The target is a restriction endonuclease.

Target sequence: MTEITKCLNEWNATIEALGCGKQSILIRKYSTTLNEFLLYPTVSYANKDNYLDSFKNEDIDFVKENTLPKSVDKKYEVKYYAKVEEIIEKSANRIGSLNKYHIWTRDHVSSYLDGNKAKVWLLRVYKLDKPILTKRSNGMVFANTNKKISLSNMKPVISDVEFNKIKEDIIG

Starting minibinder sequence: MKVKEVKAIQKSDNEFLVVLKLENKYAEVIIKINGDGTTYITYIIESNSEEVKKRYEKAKDVLGEFDLEDFEDYFD

Backbone model:
């Protein structure tokens, strides 16, 4: 039985977009040598009155319904696991070609990058057999869940055919 | 002391100057992010200088890498 604790921290709405196939990438300014991790939600983004400005109009209702994870005593549900399929570089002025693979606005991504090259992480996302309520270690960007989480019987969130089409479009 | 807001300025490919708005001052934190998934803080300064305030105003919102609670243990 394969178990892991390593997780990547990310906005809950983005995690849920990855978990339903609305999104297939992360955009960062850095790479990783990690091949796999759980997705662990962050929630402070919702403290801003204008937090919805970061998300595309067509995704606003989805974001509103998925802003916060299920929570008990600062434990959040962990529902998804990701494999890093590939990381590519893309210049900031070319990142708009990937707009359909994430839920963020072009302005949000552009502001985040601030002229720097993007590291685009193509993720193969799986839904865990059962969600697990847990805390995580203190950690920035990456952390470890306090409970070991089983990967048994996890299922990909999109089909291989759909994923391969996305990969072909992004990577060429 | 509670952290009210977190913003960042990229210093290099894997290094950020994180600017925090606290209840009555600002703090600057330099964070290095390694490719193996580890992160570490190399430097923390608390300040109310006009220079730090200007950097805070120019800094960008961070994506989901951080929660406010990640920084609370560093400030009394």
């Amino acid at each position: 039985m394969t178990e892991i604790t390593k997780c990547l921290n990310e906005w809950n709405a983005t995690i849920e977009a990855l978990g339903c196939g609305k999104q297939s990438i992360l955009i960062r300014k850095y790479s990783t040598t990690l091949n796999e991790f759980l997705l662990y939600p962050t929630v402070s983004y919702a403290n801003k009155d204008n937090y919805l400005d970061s998300f595309k109009n067509e995704d606003i209702d989805f974001v509103k319904e998925n802003t916060l994870p299920k929570s008990v005593d600062k434990k959040y549900e962990v529902k998804y696991y990701a494999k890093v399929e590939e990381i590519i570089e893309k210049s900031a002025n070319r990142i708009g070609s990937l707009n359909k693979y994430h839920i963020w606005t072009r302005d949000h991504v552009s502001s985040y990058l601030d002229g720097n090259k993007a590291k685009v992480w193509l993720l193969r996302v799986y839904k865990l057999d059962k969600p697990i309520l847990t805390k995580r270690s203190n950690g920035m960007v990456f952390a470890n869940t306090n409970k070991k989480i089983s990967l048994s019987n996890m299922k990909p969130v999109i089909s291989d055919v759909e994923f391969n089409k996305i990969k072909e479009d992004i990577i060429g | 002391m509670k952290v009210k807001e977190v913003k960042a300025i990229q210093k290099s490919d894997n290094e950020f100057l994180v600017v925090l708005k606290l209840e009555n001052k600002y703090a600057e934190v330099i964070i290095k992010i390694n490719g193996d998934g580890t992160t570490y803080i190399t430097y923390i300064i608390e300040s109310n200088s006009e220079e730090v305030k200007k950097r805070y105003e120019k800094a960008k919102d961070v994506l989901g890498e951080f929660d406010l609670e990640d920084f609370e243990d560093y400030f009394d």

All structures and changes in binding described here were predicted by a computational model, and none was measured.

## Round 1: positions 16 and 66

The starting binder, which served as the first baseline, received Phe16→Trp + Phe66→Met. Strand residue Phe16 had rested against target Lys29 and Tyr30, and loop residue Phe66 against target Met140 and Val141.

The calculation disfavored the pair, and it was dropped. Trp16 kept only Tyr30 and Met66 only Met140, so thinner packing at either site may have been responsible.

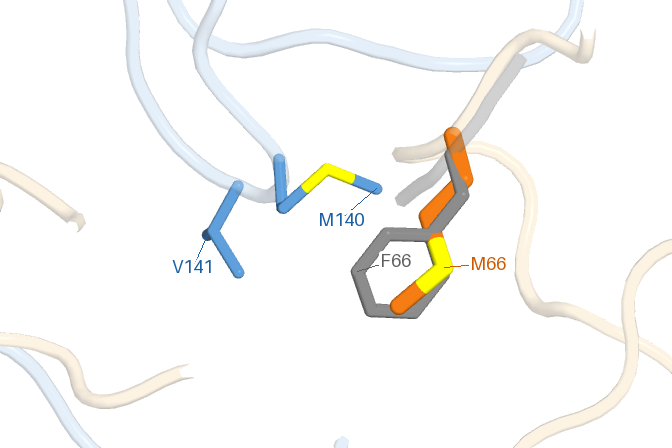
Phe66→Met beside target Met140 and Val141, with the old side chain gray, the new one orange and target residues blue. Here and below, any dashes link polar atoms that lie close in one sampled model; a bond that most other predictions lack is treated as absent in the text.

## Round 2: positions 16 and 65

Next came Phe16→Gln + Glu65→Tyr. Loop residue Glu65 had made a salt bridge to target Arg28, hydrogen bonds to Tyr30 and Tyr112, and a backbone pairing with Val141.

The modelled interface deteriorated, leaving the baseline unchanged. Tyr65 preserved the backbone pairing but gave up the carboxylate's polar contacts, a plausible cost, while Gln16 only grazed target Tyr30.

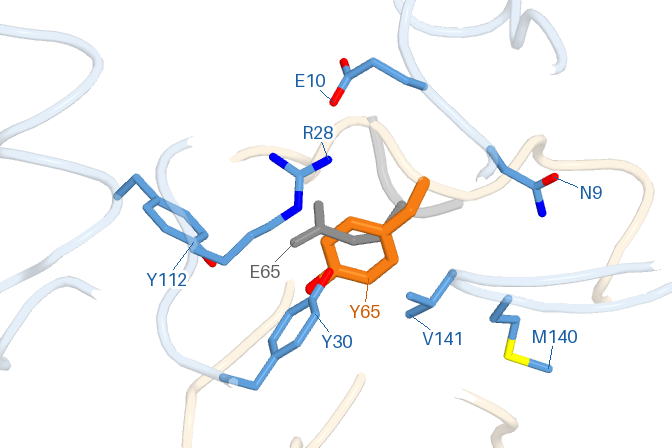
Glu65→Tyr among target Arg28, Tyr30, Tyr112 and Val141.

## Round 3: positions 10 and 71

In Gln10→Phe + Phe71→Met, the outgoing glutamine, on the first strand, had touched target Lys29 and hydrogen-bonded to Asn116. Phe71, in the second helix, had leaned on target Met140.

The calculation was essentially indifferent, and neither substitution was kept. Phe10 lay against both of the glutamine's partners and Met71 still reached Met140, suggesting that these sites accept other side chains that preserve packing.

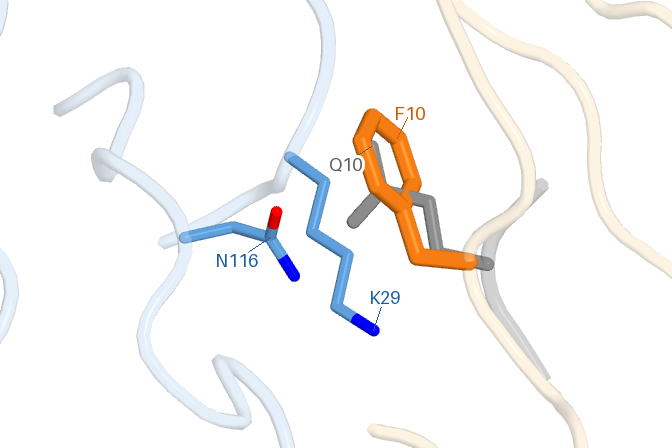
Gln10→Phe next to target Lys29 and Asn116.

## Round 4: positions 16 and 65

Phe16→Tyr + Glu65→Ile altered the ring lying over target Lys29 and Tyr30 and the acid bridging to target Arg28.

This design was far inferior by the score and was discarded. Tyr16 made only glancing contact. Ile65 touched target Tyr30 and Tyr112 but lost both the side-chain polar bonds and the backbone pairing with Val141, perhaps because a β-branched residue fitted this loop poorly.

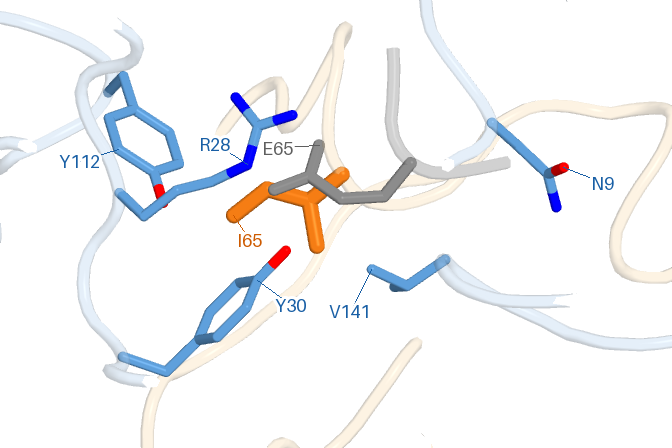
Glu65→Ile with target Arg28, Tyr30, Tyr112 and Val141.

## Round 5: positions 60 and 65

Lys60→Gln + Glu65→Leu neutralized two loop residues. The lysine had lain against target Asp114, and the glutamate had bonded to target Arg28, Tyr30 and Tyr112.

The baseline held, as the calculation disfavored the variant. Gln60 turned to target Lys29 and Tyr112, and Leu65 retained the backbone bond to target Val141. The new contacts apparently did not make up for removing two charges with complementary partners.

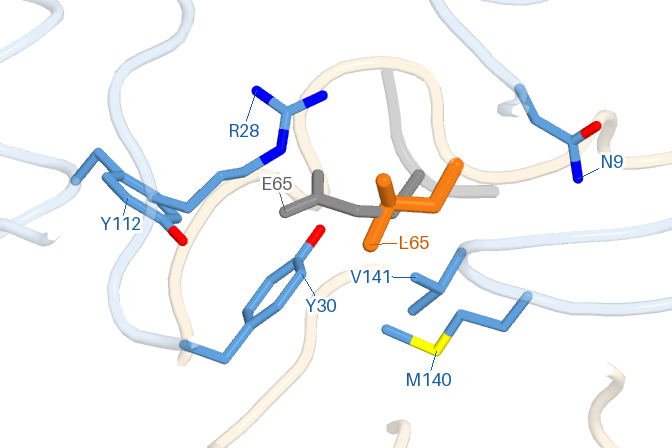
Glu65→Leu near target Asn9, Arg28, Tyr30 and Val141.

## Round 6: positions 60 and 70

This round combined Lys60→Met + Asp70→Glu. Lys60 had adjoined target Asp114, while helical Asp70 had formed a salt bridge with target Arg136 and touched Met140.

By the score the result was inferior, so it was set aside. Glu70 kept the bridge and added a hydrogen bond to the target Gly139 backbone, and Met60 touched target Ser111 and Asp114. The contacts offer no clear explanation, although the lost positive charge may have mattered.

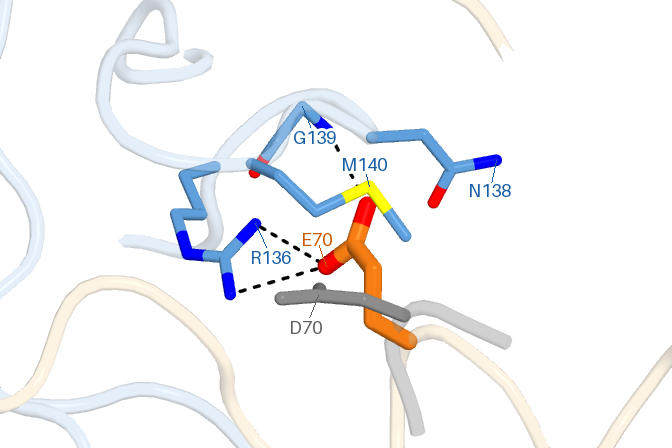
Asp70→Glu alongside target Arg136, Asn138, Gly139 and Met140.

## Round 7: positions 65 and 69

Glu65→Lys + Glu69→Gln replaced two acids, the first paired with target Arg28 and the second, in the second helix, just brushing target Lys74.

The modelled interface deteriorated sharply, and the pair was abandoned. The binder could not be placed reliably, so no new contacts could be assigned. Repulsion between Lys65 and the target's arginine is a reasonable suspicion.

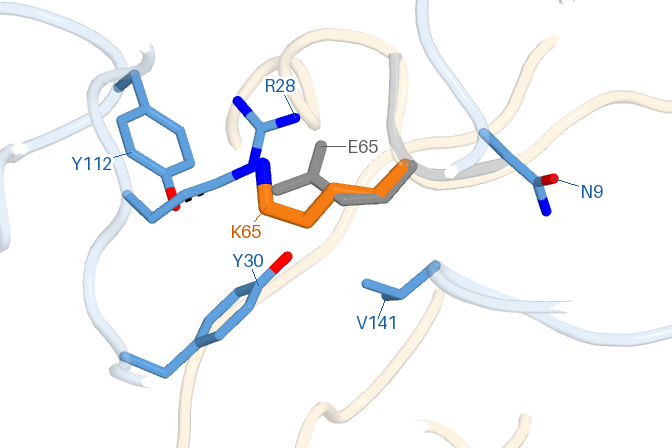
Glu65→Lys in the vicinity of target Arg28, Tyr30 and Tyr112.

## Round 8: positions 67 and 68

Asp67→Met + Leu68→Asn fell where the binder's loop entered its second helix. Asp67 had hydrogen-bonded to target Ser44 and the Val43–Ser44 backbone, and Leu68 had contacted Ser44 through both backbone and side chain.

The substitutions were disfavored by the calculation and went no further. Asn68 reproduced the leucine's contacts, but Met67 merely rested on target Thr42. Losing the aspartate's hydrogen bonds seems the likelier cause.

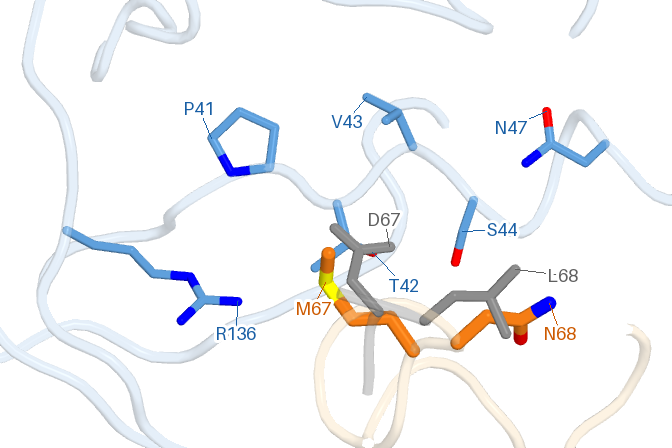
Asp67→Met + Leu68→Asn facing target Thr42, Val43 and Ser44.

## Round 9: positions 28 and 69

Glu28→Leu + Glu69→Asp involved a strand residue with no persistent target contact and a helical one that skimmed target Lys74.

The score hardly moved, and the baseline stayed. Neither replacement engaged the target consistently, as would be expected of peripheral positions.

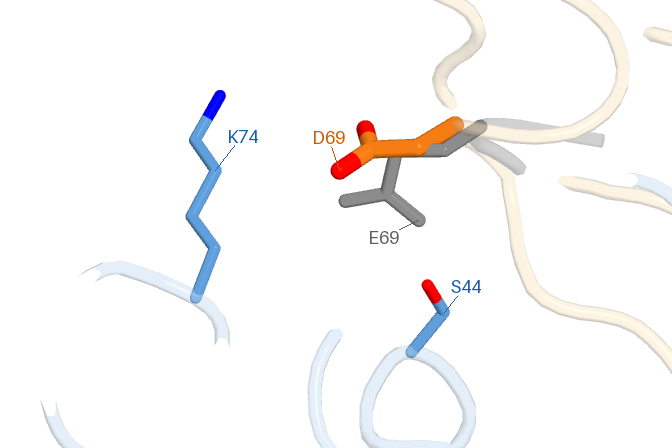
Glu69→Asp with target Ser44 and Lys74.

## Round 10: positions 33 and 68

The substitutions were Ile33→Leu + Leu68→Ala. Ile33, on the third strand, had sat against target Tyr30 and Val141, and Leu68 against target Ser44.

The modelled interface improved, and both entered the baseline. Leu33 had the same partners as the isoleucine, while Ala68 shed the side-chain contact but kept the backbone hydrogen bond to Ser44. A better hydrophobic fit or less crowding is conceivable, but the contacts do not reveal which substitution helped.

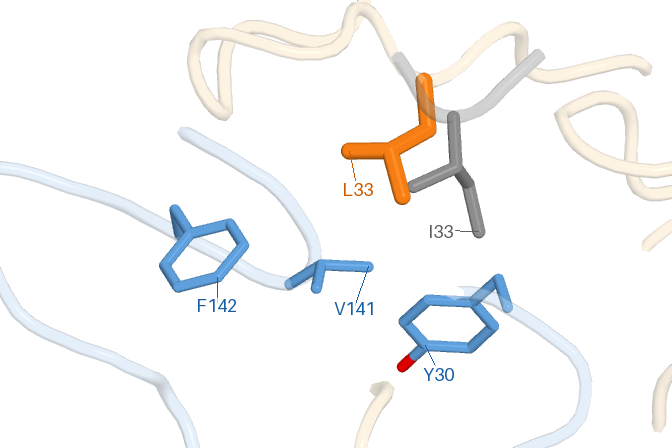
Ile33→Leu against target Tyr30, Val141 and Phe142.

## Round 11: positions 35 and 36

Gly35→Gln + Asp36→Leu changed the loop following the third strand. The glycine's backbone had hydrogen-bonded to target Thr33, and the aspartate had lightly touched target Lys6, Thr33 and Leu34.

The calculation strongly disfavored this variant, which was not retained. The binder shifted, neither new residue held a contact, and binder Phe16 and Lys60 also came away from their partners. The turn may have needed glycine's small size or backbone freedom.

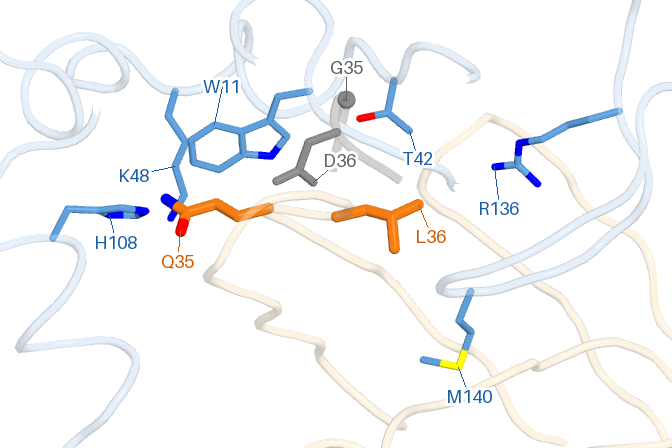
Gly35→Gln + Asp36→Leu, with the old binder overlaid on the new pose and target Trp11, Thr42, Lys48, His108, Arg136 and Met140 drawn.

## Round 12: positions 10 and 64

Before Gln10→Glu + Gly64→Ser, the binder's glutamine had lain along target Lys29, and its loop glycine had made a backbone hydrogen bond to target Thr42.

The outcome was inferior by the score, and both were dropped. Binder Glu10 scarcely reached Lys29 despite their opposite charges. Ser64 gained contacts with target Glu10 and Trp11, but neighboring binder Leu63 lost target Trp104 and His108, hinting that the added side chain disturbed the loop.

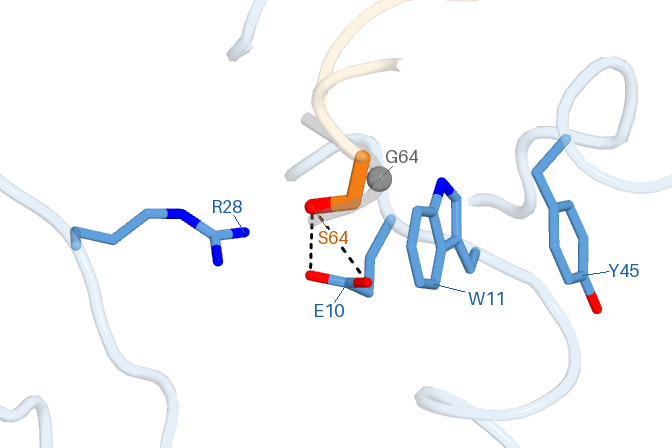
Gly64→Ser beside target Glu10, Trp11, Arg28 and Tyr45.

## Round 13: positions 31 and 66

Ile31→Trp + Phe66→Leu changed a strand residue and a loop residue that both touched target Met140, with Phe66 also covering Val141.

Here the modelled interface deteriorated, and the baseline was kept. Trp31 reached both target residues, but Leu66 lost Val141 and binder Asp70 lost Met140. As in round 1, replacing the phenylalanine cost it a partner, though tryptophan's bulk could also have hurt.

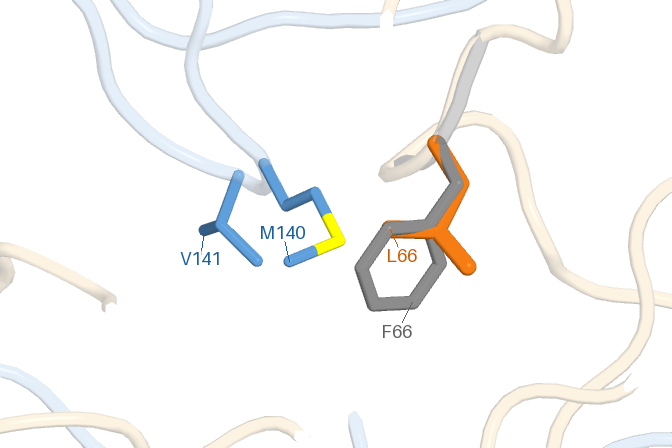
Phe66→Leu over target Met140 and Val141.

## Round 14: positions 33 and 60

Leu33→Gly + Lys60→Arg followed. Leu33 had contacted target Tyr30 and Val141, and Lys60 by now formed a salt bridge with target Asp114.

The calculation disfavored the combination, so it was not adopted. Arg60 maintained the bridge and added target Ser111, whereas Gly33 made no lasting contact and binder Gly35 lost its bond to target Thr33. The missing hydrophobic side chain probably accounted for the decline.

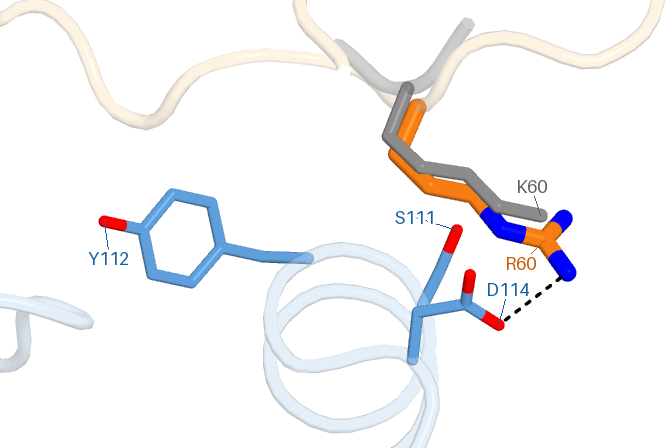
Lys60→Arg near target Ser111, Tyr112 and Asp114.

## Round 15: positions 16 and 67

Phe16→Gln + Asp67→Asn exchanged a ring resting on target Tyr30 and an acid hydrogen-bonded to target Val43 and Ser44.

The two designs were about level by the score, and the baseline remained. Gln16 hardly met Tyr30, while Asn67 kept target Thr42 and the Val43 backbone bond but lost Ser44. This suggests that a neutral polar group could serve at 67, and that Glu65→Tyr was the costlier substitution in round 2.

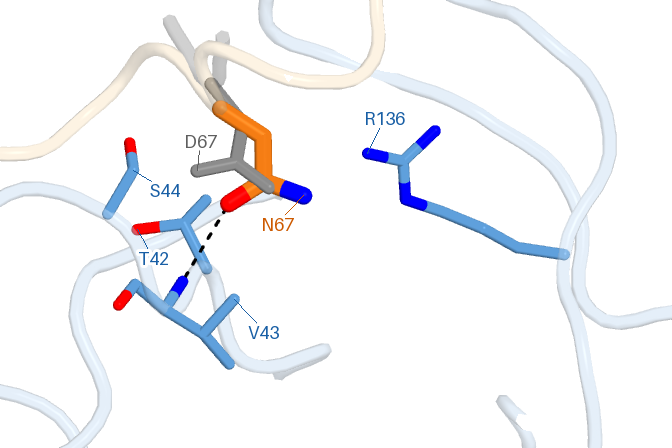
Asp67→Asn next to target Thr42, Val43 and Ser44.

## Round 16: positions 5 and 61

Glu5→Asp + Asp61→Pro concerned two neighbors of target Lys48. Glu5, on the first strand, had only brushed it, while loop residue Asp61 had made a salt bridge to it and touched target His108.

The calculation favored the pair, which was carried forward. Asp5 took over the bridge to Lys48, and Pro61 settled against target His108 and Ser111. The charge pairing thus survived, and proline may have added useful packing and rigidity, although the two effects were not separated.

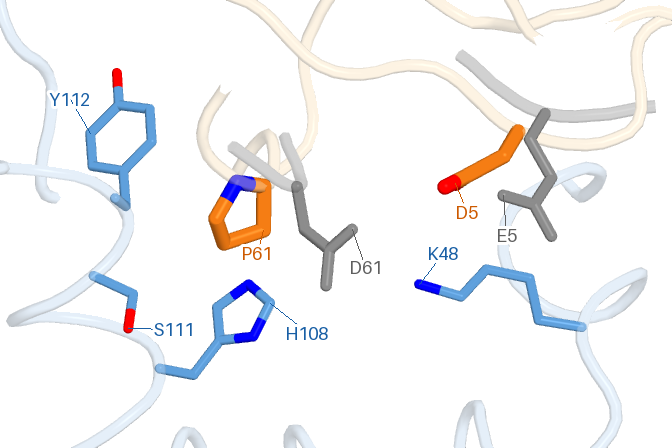
Asp61→Pro + Glu5→Asp with target Lys48, His108, Ser111 and Tyr112.

## Round 17: positions 11 and 63

In Lys11→Leu + Leu63→Phe, the strand lysine had had no regular target partner. The loop leucine had nestled among target Trp11, Ile27, Trp104 and Tyr112, with a backbone hydrogen bond to Arg28.

Superior by the score, this design became the baseline. Binder Leu11 stayed clear of the target, while Phe63 contacted target Trp11, Arg28, Trp104, His108 and Tyr112. The ring plausibly filled this aromatic pocket better, even though binder Glu65 lost its bonds to Arg28 and Tyr112.

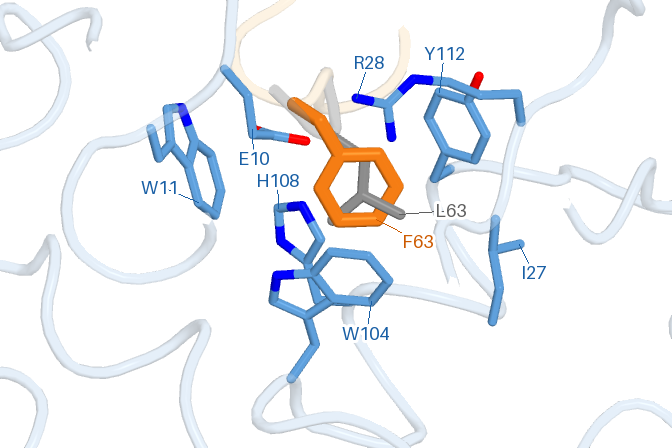
Leu63→Phe among target Trp11, Ile27, Arg28, Trp104, His108 and Tyr112.

## Round 18: positions 56 and 63

Tyr56→Phe + Phe63→Leu paired a first-helix residue lacking stable target contacts with the occupant of the pocket lined by target Trp11, Trp104, His108 and Tyr112.

The modelled interface deteriorated, and neither substitution was kept. Leu63 resumed its earlier contacts and lost His108, while Phe56 did not engage the target. This supports a preference for phenylalanine at 63, though an indirect effect of position 56 cannot be excluded.

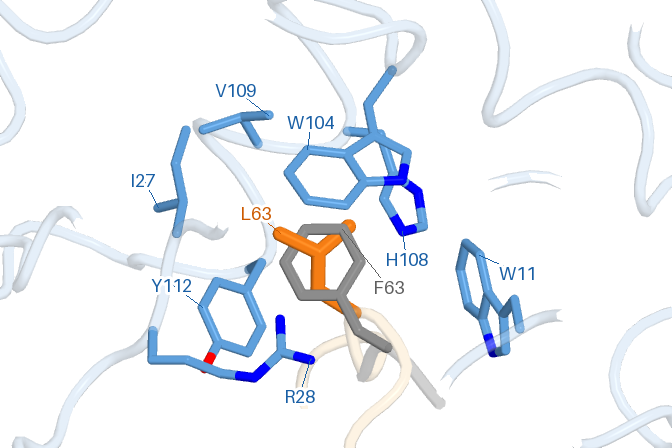
Phe63→Leu within the pocket of target Trp11, Trp104, His108 and Tyr112.

## What the predictions favor

The best design was that of round 17, far superior to the start by the score and with a confidently predicted interface. It carried Glu5→Asp + Lys11→Leu + Ile33→Leu + Asp61→Pro + Leu63→Phe + Leu68→Ala.

Final sequence: MKVKDVKAIQLSDNEFLVVLKLENKYAEVIIKLNGDGTTYITYIIESNSEEVKKRYEKAKPVFGEFDAEDFEDYFD

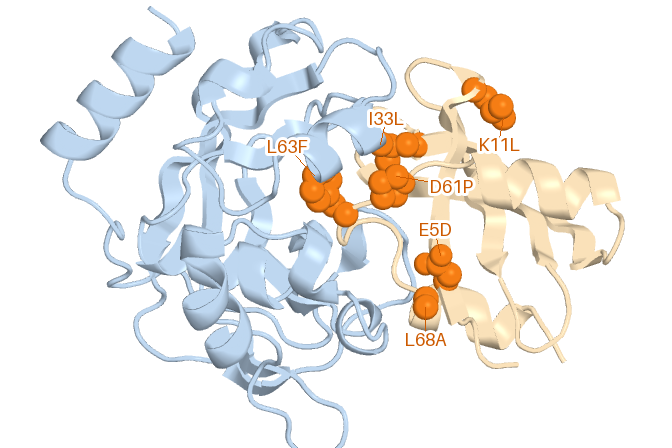
The final complex, with the target pale blue, the binder pale orange and side chains differing from the start as orange spheres.

The binder's loop from 60 to 67 carried much of the modelled interface. The predictions favored phenylalanine at 63 for the target's aromatic pocket, with proline at 61 against target His108 and Ser111. They also favored hydrophobic cover for target Tyr30, Met140 and Val141, supplied by binder Ile31, Leu33, Phe66 and Phe71.

Around this packing, the preferred design placed acids at 5 and 70 opposite target Lys48 and Arg136, and lysine at 60 opposite target Asp114. Position 67 suited a short hydrogen-bonding side chain near target Val43 and Ser44, and alanine sufficed at 68. Every variant replacing Glu65 was disfavored, although in the final model that residue held only target Val141, through packing and backbone pairing.

Since substitutions always came in pairs, the cautions are inferences. The predictions argue against lysine or isoleucine at 65, side chains on Gly35 and Gly64, stripping position 33 to glycine, and replacing the ring at 66 with an aliphatic group.